# Antibody replacements against UPF0102 protein A2Y95_13105

The target is the bacterial UPF0102 protein A2Y95_13105.

Target sequence: MRRRTGATGEALARRALEREGYRVLSCNYRCRYGEVDLVAEERGIIAFVEVKTRRGGAFGLPALAVTRAKRGRMIRVALHYLATNRLTGVTARFDVVSVIASSEGWKVEILRNAFSVEEGG

Starting antibody Fv, numbered sequentially along each chain: VH: EVQLQQSGPELVKPGASVKMSCKASGYNFTDSSMNWVKQSHGKSLEWIGRIIPYANFIFYNQKFKGKATLTVDKSSRTAHMELRSLTSADSALYFCVRPAGMLSNDFAYWGQGTTVTVSS VL: DILLTQSPAILSVSPGERVSFSCRASQSVYNDLHWYQQRTNGSPRLVIKYASQSVSGIPSRFSGSGSGTDFTLSINSVESEDIADYYCQQDEQLRSTFGGGTKLEIK

The predicted pose of the binder on its target:
């Protein structure tokens, strides 16, 4: 169940993002600083996405929180992606997608700008 | 050859603001971060923040949030730091600094420093 | 923030002696630890990067070792031009910090 929930959660997150007009550029991007679940583009902005899969019906700030250490790793991975792909002069941001499994099915919520570079960096 | 040329010394009154510059040459300006470091008279070094032009990111040391503002002018290849609400504690030598490359963490290139003196 | 503690504050040696500078981090910085030399009235100058890697233009008598939390800069035969302040620096979490410095003097 947990492995299927995680893989299902990322697939549902991708579909929700694409429905909202994101174009997914990379899945499970990894480098020596860590990994990011999805890299996507929305209207010229590169979004680095953390997917959180949960059981239960609760949404909100605690469910979407990204720890200070995790924020730092995501920022470093983002810089690695941008440098490696020679993407200069672009705007980047950090999004969270919450995927909640409940008895009534799946609920997906997209939080744009979940944290800023100043909060994590 | 990488060069970082900083603006000259500043003598300013308490409560005023100062804006100093760091003109970069010898590399593609958007390919590296620009960092700022304060050196106090006791010789301690404090990182103030960095601006990353290729990602449009700005990082501040929390101690300097509200005190320092970092900007860049890509057309003139110049980085700026503004210090506001100056006190005698802001009297120091200020360096601009960049790492060796985009993904490097070492501070390979240093400007000559800008001295700020806040008269009491 | 990651605290870097340098010791001792002052090293006094004779020319030709081997000297070692210590830097300890409050948590692991892996190999993201760099050493700088600052002579009187000069800007800091990178002498060792990533704990142990040499830097172009720096004499071979300079070497570095360590990883994690404990790091050492060594000069195997001190020369008068090596009189300076020495600083360690890390940037592990996108927030750079410096050690307090060690002054090298000639006896």
């Amino acid at each position: 169940m947990r492995r299927r929930t995680g893989a299902t959660g990322e697939a549902l997150a991708r579909r929700a993002l694409e429905r909202e007009g994101y174009r997914v550029l990379s899945c499970n991007y990894r480098c020596r600083y860590g990994e990011v679940d999805l890299v996507a583009e929305e209207r010229g902005i590169i979004a680095f996405v953390e997917v959180k899969t949960r059981r239960g019906g609760a949404f909100g700030l605690p469910a979407l929180a990204v720890t200070r250490a995790k924020r730092g790793r995501m920022i470093r991975v983002a810089l690695h992606y941008l440098a490696t792909n020679r993407l200069t002069g672009v705007t980047a941001r950090f999004d969270v997608v919450s995927v909640i499994a409940s008895s009534e099915g799946w609920k997906v919520e997209i939080l744009r700008n979940a944290f800023s570079v100043e909060e994590g960096g | 050859e990488v060069q970082l040329q900083q603006s000259g010394p500043e003598l300013v009154k308490p409560g005023a603001s100062v804006k100093m510059s760091c003109k970069a040459s010898g590399y593609n300006f958007t390919d590296s971060s620009m960092n700022w470091v304060k050196q106090s008279h006791g010789k301690s070094l404090e990182w103030i923040g960095r601006i990353i032009p290729y990602a449009n990111f700005i990082f501040y040391n929390q101690k300097f949030k509200g005190k320092a503002t970092l900007t860049v002018d890509k057309s003139s290849r110049t980085a700026h730091m503004e210090l506001r609400s100056l006190t005698s504690a802001d009297s120091a030598l200020y360096f601009c600094v960049r790492p060796a490359g985009m993904l490097s963490n070492d501070f390979a290139y240093w400007g000559q420093g800008t001295t700020v003196t806040v008269s009491s | 923030d990651i605290l870097l503690t340098q010791s001792p504050a002052i090293l006094s040696v004779s020319p030709g002696e081997r000297v070692s500078f210590s830097c300890r981090a409050s948590q692991s910085v892996y190999n993201d630890l760099h050493w700088y030399q600052q002579r009187t009235n000069g800007s800091p100058r990178l002498v060792i990067k990533y704990a142990s890697q040499s830097v172009s233009g720096i004499p071979s008598r300079f070497s570095g070792s360590g990883s994690g939390t404990d790091f050492t800069l060594s000069i195997n035969s001190v020369e008068s031009e090596d009189i300076a302040d020495y600083y360690c620096q890390q940037d592990e979490q996108l927030r750079s910090t410096f050690g307090g410095g060690t002054k090298l003097e000639i006896k």

Every structure and every statement about binding here comes from prediction, and none was measured.

## Round 1: heavy-chain L103Q

The heavy-chain replacement L103Q, in CDR-H3, was strongly disfavored by the calculation. Leucine had packed against the target's helical H80 and A83, and with glutamine no reliable complex emerged. A polar amide is probably a poor cover for alanine's methyl group.

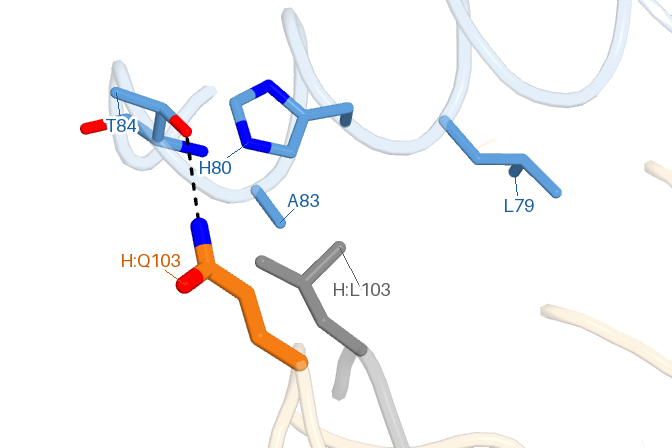
Heavy-chain L103Q near target H80 and A83, with the old side chain gray, the new one orange and target residues blue. These views use one predicted model apiece and draw its polar contacts as dashes; the discussion ignores those that don't recur across predictions.

## Round 2: heavy-chain N105Q

Heavy-chain N105Q, also in CDR-H3, was predicted to impair binding. Asparagine had only grazed target R76, yet lengthening it by one methylene left the placement of the antibody uncertain. So faint a contact does not explain the loss.

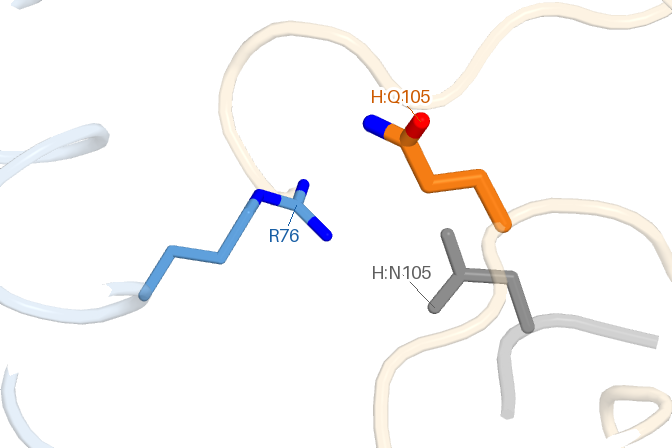
Heavy-chain N105Q beside target R76.

## Round 3: heavy-chain F59Y

With heavy-chain F59Y in CDR-H2, the modelled interface deteriorated sharply. Phenylalanine had rested on target I75, V117 and G121, whereas the tyrosine variant had no dependable binding mode. The added hydroxyl may have lacked room or a partner on this greasy surface.

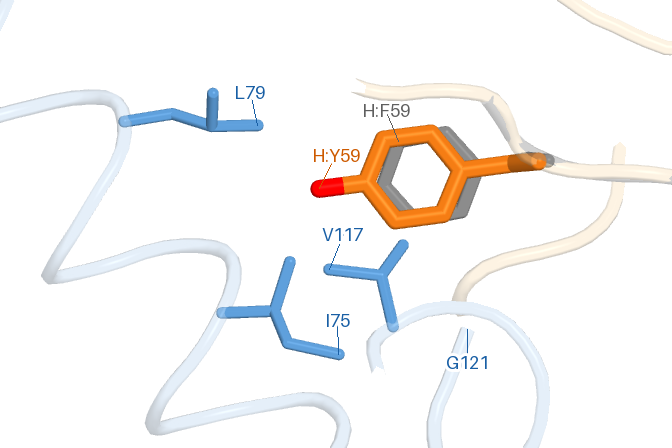
Heavy-chain F59Y, laid onto the earlier pose, with target I75, L79, V117 and G121.

## Round 4: heavy-chain Y54R/N56E/I58L/L103T

Heavy-chain Y54R/N56E/I58L/L103T, spanning CDR-H2 and CDR-H3, was expected to hurt badly. Y54 had packed on target L82, A83 and T88 and formed a backbone-to-backbone hydrogen bond with G89. Heavy-chain N56 had bonded to the backbone of target V90, I58 had brushed target V117 and E118, and L103 had covered target H80 and A83. The variant could not be placed with confidence. Charged or polar groups on nonpolar patches are a plausible cause, but no single replacement can be blamed.

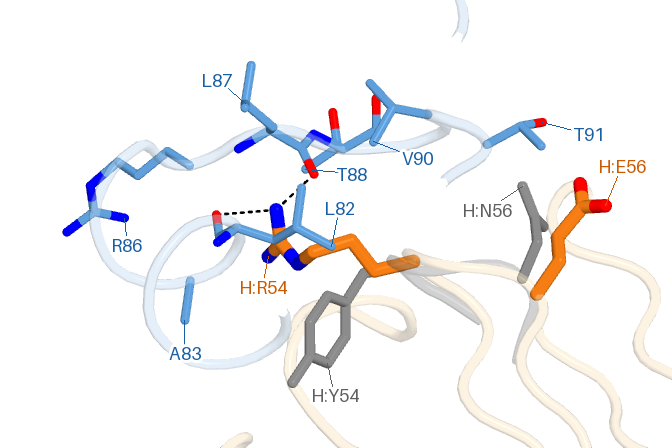
Heavy-chain Y54R/N56E near target L82, A83, T88 and V90.

## Round 5: heavy-chain N105Y

Heavy-chain N105Y left predicted binding about the same. Where asparagine had scarcely reached target R76, tyrosine packed on both R76 and Y33, as aromatic rings readily do with arginine and with each other. Light-chain D32 also gained a salt bridge to target R76. The extra contacts brought no net advantage, and the starting design remained the running best.

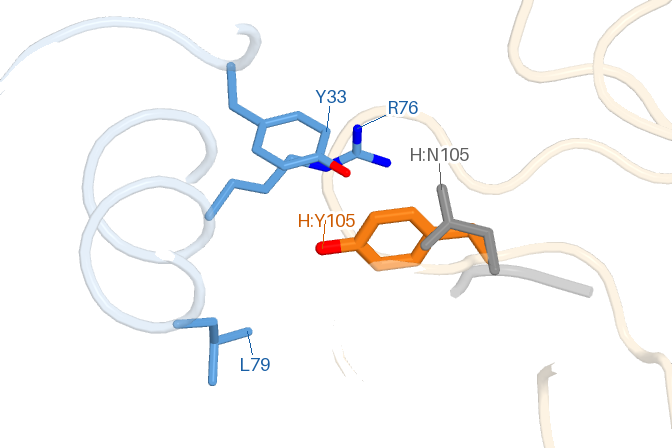
Heavy-chain N105Y with target Y33, R76 and L79.

## Round 6: heavy-chain P53M

The calculation favored heavy-chain P53M, in CDR-H2, and it became the running best. Proline had lightly touched target G89, and methionine made no consistent contact, so contacts do not account for the gain. Removing proline's backbone constraint may have let neighboring loop residues settle better.

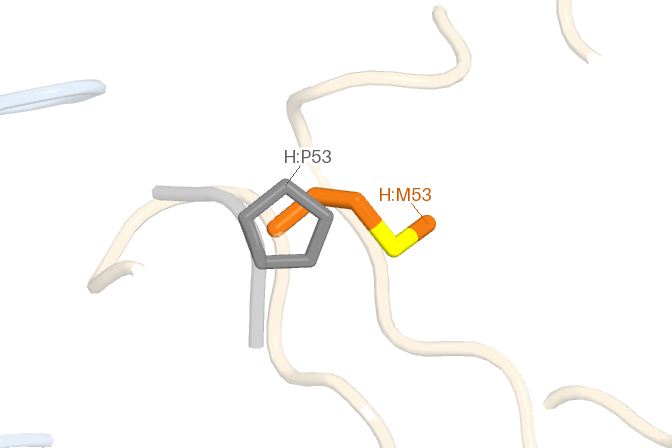
Heavy-chain P53M, with no target residue close enough to be drawn.

## Round 7: heavy-chain I52L

Heavy-chain I52L, in CDR-H2, was predicted to impair binding severely. Isoleucine had packed on target L79, and its isomer gave no trustworthy pose. Both are hydrophobic, so shape probably mattered: isoleucine branches next to the backbone, leucine one carbon farther out.

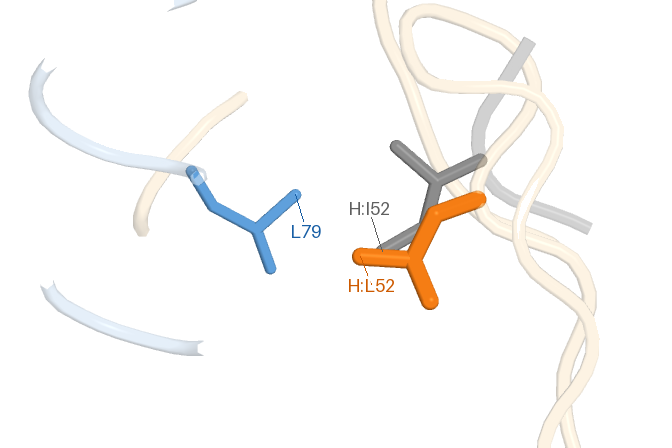
Heavy-chain I52L beside target L79.

## Round 8: heavy-chain A55W

The modelled interface deteriorated greatly with heavy-chain A55W, in CDR-H2. Alanine had sat at the edge of contact with target L79, L82 and V90. Tryptophan packed on target A78, L79, L82, A92 and F94 and hydrogen-bonded to the A92 backbone, but the antibody shifted.

Heavy-chain Y54 lost its packing on target L79 and A83 and its backbone bond with G89. Heavy-chain L103 gained packing on target L79 and heavy-chain N105 a bond to target Y33, while heavy-chain R50 approached the like-charged target R76. The bulky ring apparently won its contacts at the expense of a better overall fit.

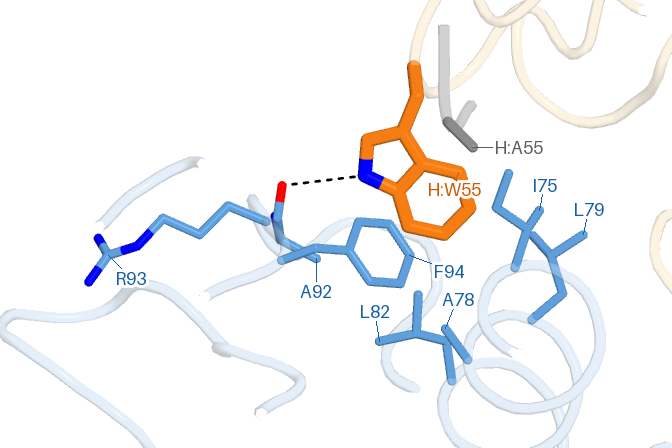
Heavy-chain A55W, with the old binder laid onto the new pose, near target A78, L79, L82, A92 and F94.

## Round 9: heavy-chain N56I

Heavy-chain N56I, in CDR-H2, was heavily disfavored by the calculation. In the running best, asparagine only skimmed target G89 and V90, yet with isoleucine no convincing complex formed. Asparagine can bond to exposed backbone and suits tight turns, so either property may have been missed.

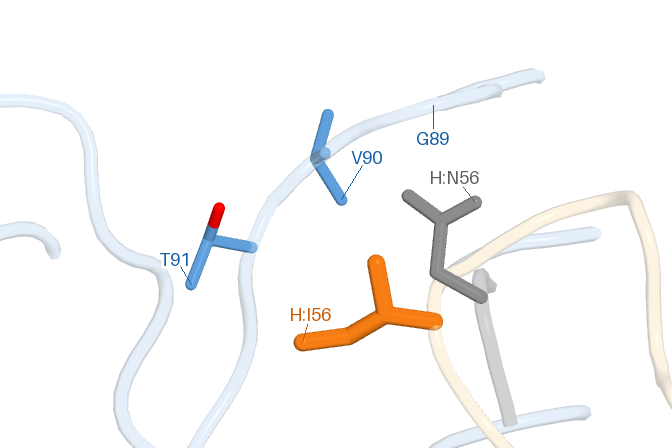
Heavy-chain N56I beside target G89, V90 and T91.

## Round 10: heavy-chain I52T/F57M/L103F and light-chain L94I

Heavy-chain I52T/F57M/L103F with light-chain L94I, in CDR-L3, was expected to hurt considerably. Heavy-chain T52 still met target L79. In CDR-H2, heavy-chain M57 kept phenylalanine's contacts with target L79, F94 and V117 but lost I75 and A92. Heavy-chain F103 held target A83 and exchanged H80 for T84, while light-chain I94 added target G121 to I75 and R76.

Heavy-chain F59 gained target L79. Light-chain D91 and Q93 gained backbone hydrogen bonds to target R76, but light-chain E92 lost its salt bridge there. That loss and the reduced packing at heavy-chain 57 may have contributed, though neither was isolated.

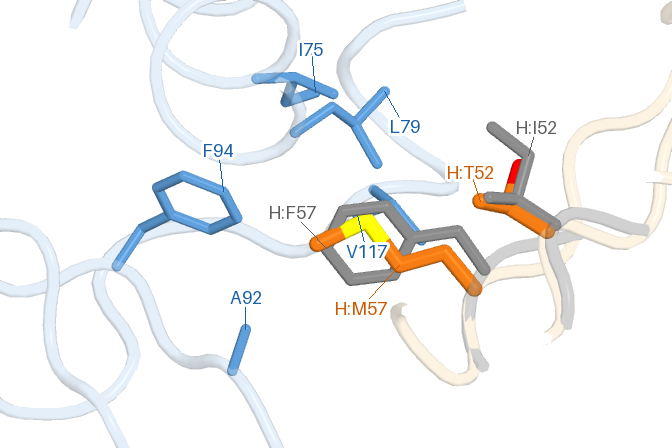
Heavy-chain F57M/I52T with target I75, L79, A92, F94 and V117.

## Round 11: heavy-chain N105G

Predicted binding was much impaired by heavy-chain N105G. Asparagine had no steady target contact in the running best, yet the glycine variant lacked a credible pose. The contacts offer no explanation, although glycine may have loosened CDR-H3.

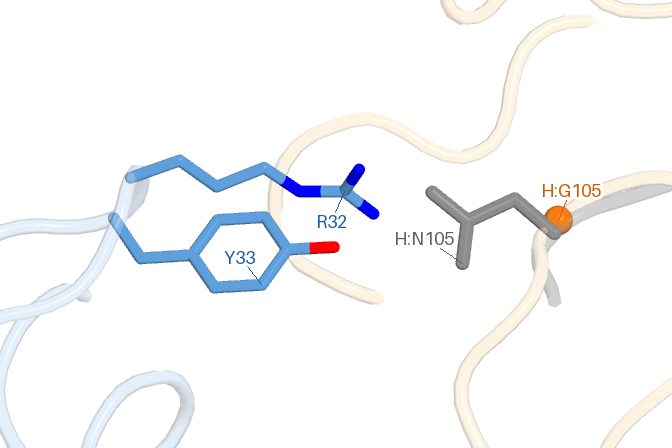
Heavy-chain N105G, laid onto the earlier pose, near target R32 and Y33.

## Round 12: heavy-chain D31Y/I52M/Y54K/L103N

The calculation strongly disfavored heavy-chain D31Y/I52M/Y54K/L103N. D31, in CDR-H1, had merely brushed target T88, but the other three had packed along the target helix at L79, H80, L82 and A83. No reliable arrangement remained. Lysine and asparagine probably suited that surface poorly, though the individual effects cannot be separated.

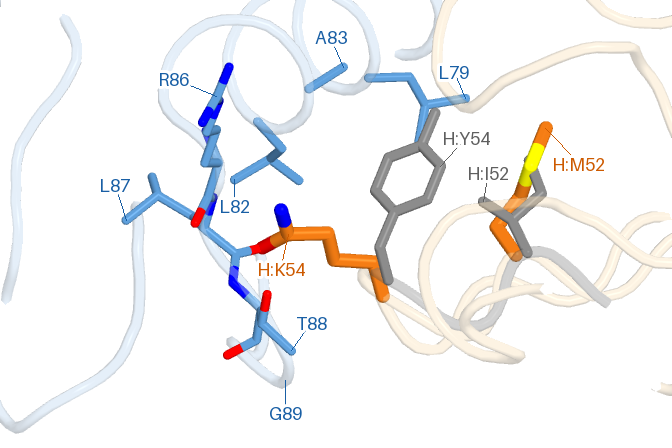
Heavy-chain Y54K/I52M near target L79, L82, A83, T88 and G89.

## Round 13: heavy-chain Y54F

With heavy-chain Y54F the modelled interface improved, and the running best now carried P53M/Y54F. Phenylalanine preserved the packing on target L79, L82, A83 and T88 and the backbone bond with G89. Light-chain R95 gained a hydrogen bond to the backbone of target G121. The ring evidently sufficed, and dropping the hydroxyl may have eased its burial.

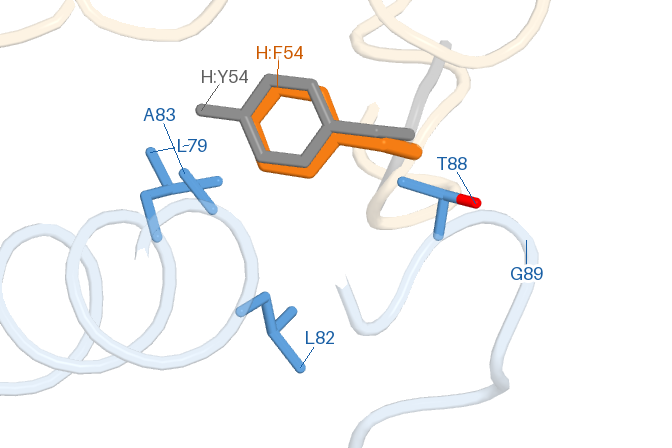
Heavy-chain Y54F with target L79, L82, A83, T88 and G89.

## Round 14: heavy-chain M53I/L103D/F107P and light-chain L94F

Heavy-chain M53I/L103D/F107P with light-chain L94F was predicted to impair binding greatly. Heavy-chain M53 had grazed target G89, and F107 in CDR-H3 had no regular contact. Heavy-chain L103 had packed on target H80 and A83, and light-chain L94 on target I75 and R76. The variant's pose was unresolved. A buried carboxylate, a proline-distorted loop or an oversized ring could each have been responsible.

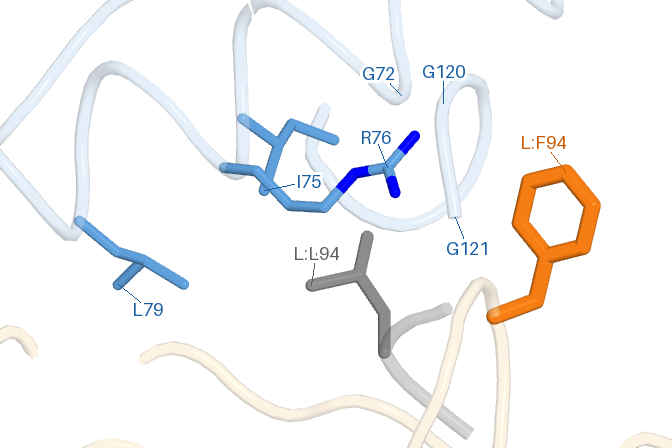
Light-chain L94F, laid onto the earlier pose, near target G72, I75, R76 and G121.

## Round 15: heavy-chain M53T/F54S/F59L and light-chain R95L

Heavy-chain M53T/F54S/F59L with light-chain R95L, in CDR-L3, made the modelled interface deteriorate steeply. The antibody moved, and heavy-chain T53 had no lasting contact. Heavy-chain S54 only skimmed target V90, T91 and A92, giving up the ring's packing and the G89 bond. Heavy-chain L59 kept target I75 but traded V117 for R71. Light-chain L95 packed on target R68, removing a like-charge pairing but losing the hold on G121.

Heavy-chain F57 slid from target L79 and V117 to R93, and light-chain E92 lost its salt bridge with target R76. New packing by heavy-chain I52 and A55 did not compensate. Removing two aromatic anchors together plausibly let the antibody slip.

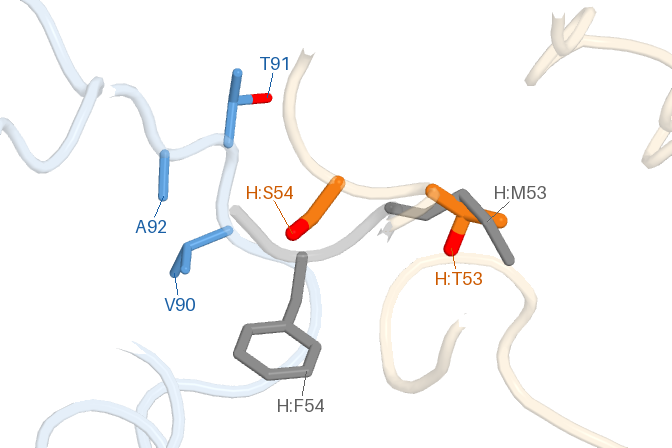
Heavy-chain F54S/M53T, with the old binder laid onto the new pose, near target V90, T91 and A92.

## Round 16: heavy-chain A55M

Heavy-chain A55M was expected to hurt substantially. Methionine left alanine's spot near target L79, L82 and V90 to pack on A92 and F94, and the pose shifted. Heavy-chain F54 lost target A83 and switched its backbone bond from G89 to A92, while heavy-chain F57 lost target L79. Heavy-chain D31 and M102 gained target T88 and L79, respectively. As with tryptophan, a larger side chain in these surroundings seemed to push CDR-H2 out of register.

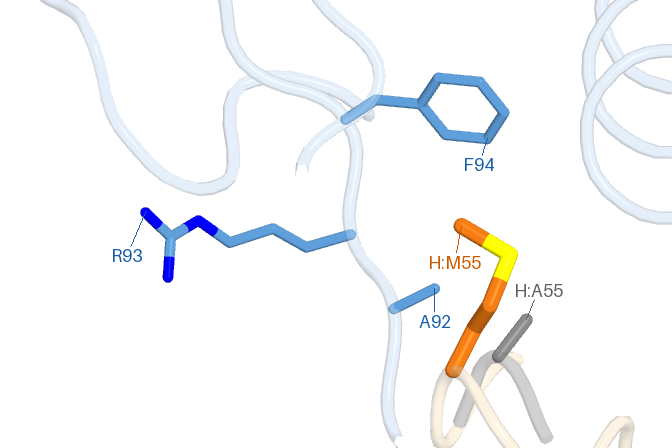
Heavy-chain A55M, with the old binder laid onto the new pose, near target A92, R93 and F94.

## Round 17: heavy-chain A55M/F57W/M102R and light-chain E92N

Heavy-chain A55M/F57W/M102R with light-chain E92N, in CDR-L3, was predicted to improve binding and became the running best. This time heavy-chain M55 packed on target L82 and V90, and the backbone bond between heavy-chain F54 and target G89 survived. Heavy-chain W57 covered target L79, A92, F94 and V117, releasing I75. In CDR-H3, heavy-chain R102 kept methionine's packing on target A83 and added a hydrogen bond to T88, as its aliphatic stem and polar tip allow.

Light-chain N92 gave up the salt bridge to target R76 and only brushed R32, Y33, R73 and R76. Hydrogen bonds appeared from heavy-chain N105 to target Y33 and from light-chain N31 to target R32. Against this, heavy-chain R50 neared target R76, heavy-chain F54 lost target L79, light-chain L94 lost target R76, and light-chain R95 lost its bond to target G121.

Because A55M alone was disfavored, its effect evidently depended on the accompanying replacements. None of the four can be credited individually.

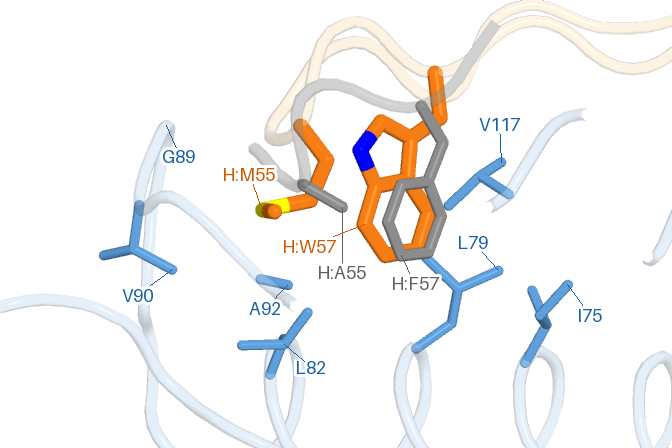
Heavy-chain F57W/A55M with target L79, L82, V90, A92 and V117.

## The overall best design

The overall best carried heavy-chain P53M/Y54F/A55M/F57W/M102R and light-chain E92N. It had a confidently modelled interface and was predicted to bind far better than the start.

Final sequence: VH: EVQLQQSGPELVKPGASVKMSCKASGYNFTDSSMNWVKQSHGKSLEWIGRIIMFMNWIFYNQKFKGKATLTVDKSSRTAHMELRSLTSADSALYFCVRPAGRLSNDFAYWGQGTTVTVSS VL: DILLTQSPAILSVSPGERVSFSCRASQSVYNDLHWYQQRTNGSPRLVIKYASQSVSGIPSRFSGSGSGTDFTLSINSVESEDIADYYCQQDNQLRSTFGGGTKLEIK

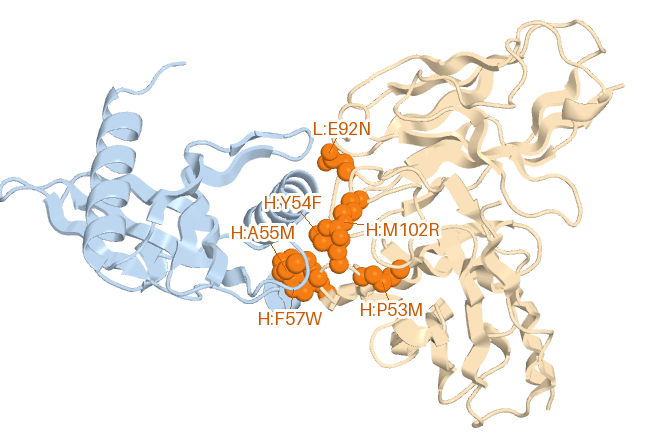
The whole final complex, with the target pale blue, the binder pale orange and side chains that differ from the start as orange spheres.

## What the predictions favor against this target

The predictions favor hydrophobic CDR-H2 side chains over the target's helical I75, L79, L82 and A83 and the neighboring A92, F94 and V117. On the heavy chain, that means isoleucine at 52, phenylalanine at 54 and 59, and a large aromatic at 57, with the backbone of 54 bonded to target G89. Methionine was preferred to proline at heavy-chain 53, and asparagine is best kept at 56. In CDR-H3, the favored design placed leucine at 103 on target A83, arginine at 102 within reach of target T88, and asparagine at 105, where tyrosine was also tolerated.

The target's basic side was met by polar and acidic groups. Light-chain D91 and the Q93 backbone engaged target R76, while light-chain N31, D32 and Y50 surrounded target R32. Light-chain L94 added packing on target G72 and I75.

The calculations argue against polar replacements at heavy-chain 103, a hydroxyl on the rings at 54 or 59, glutamine or glycine at 105, and enlarging 55 on its own. Extra contacts were not expected to help when they pulled CDR-H2 out of register.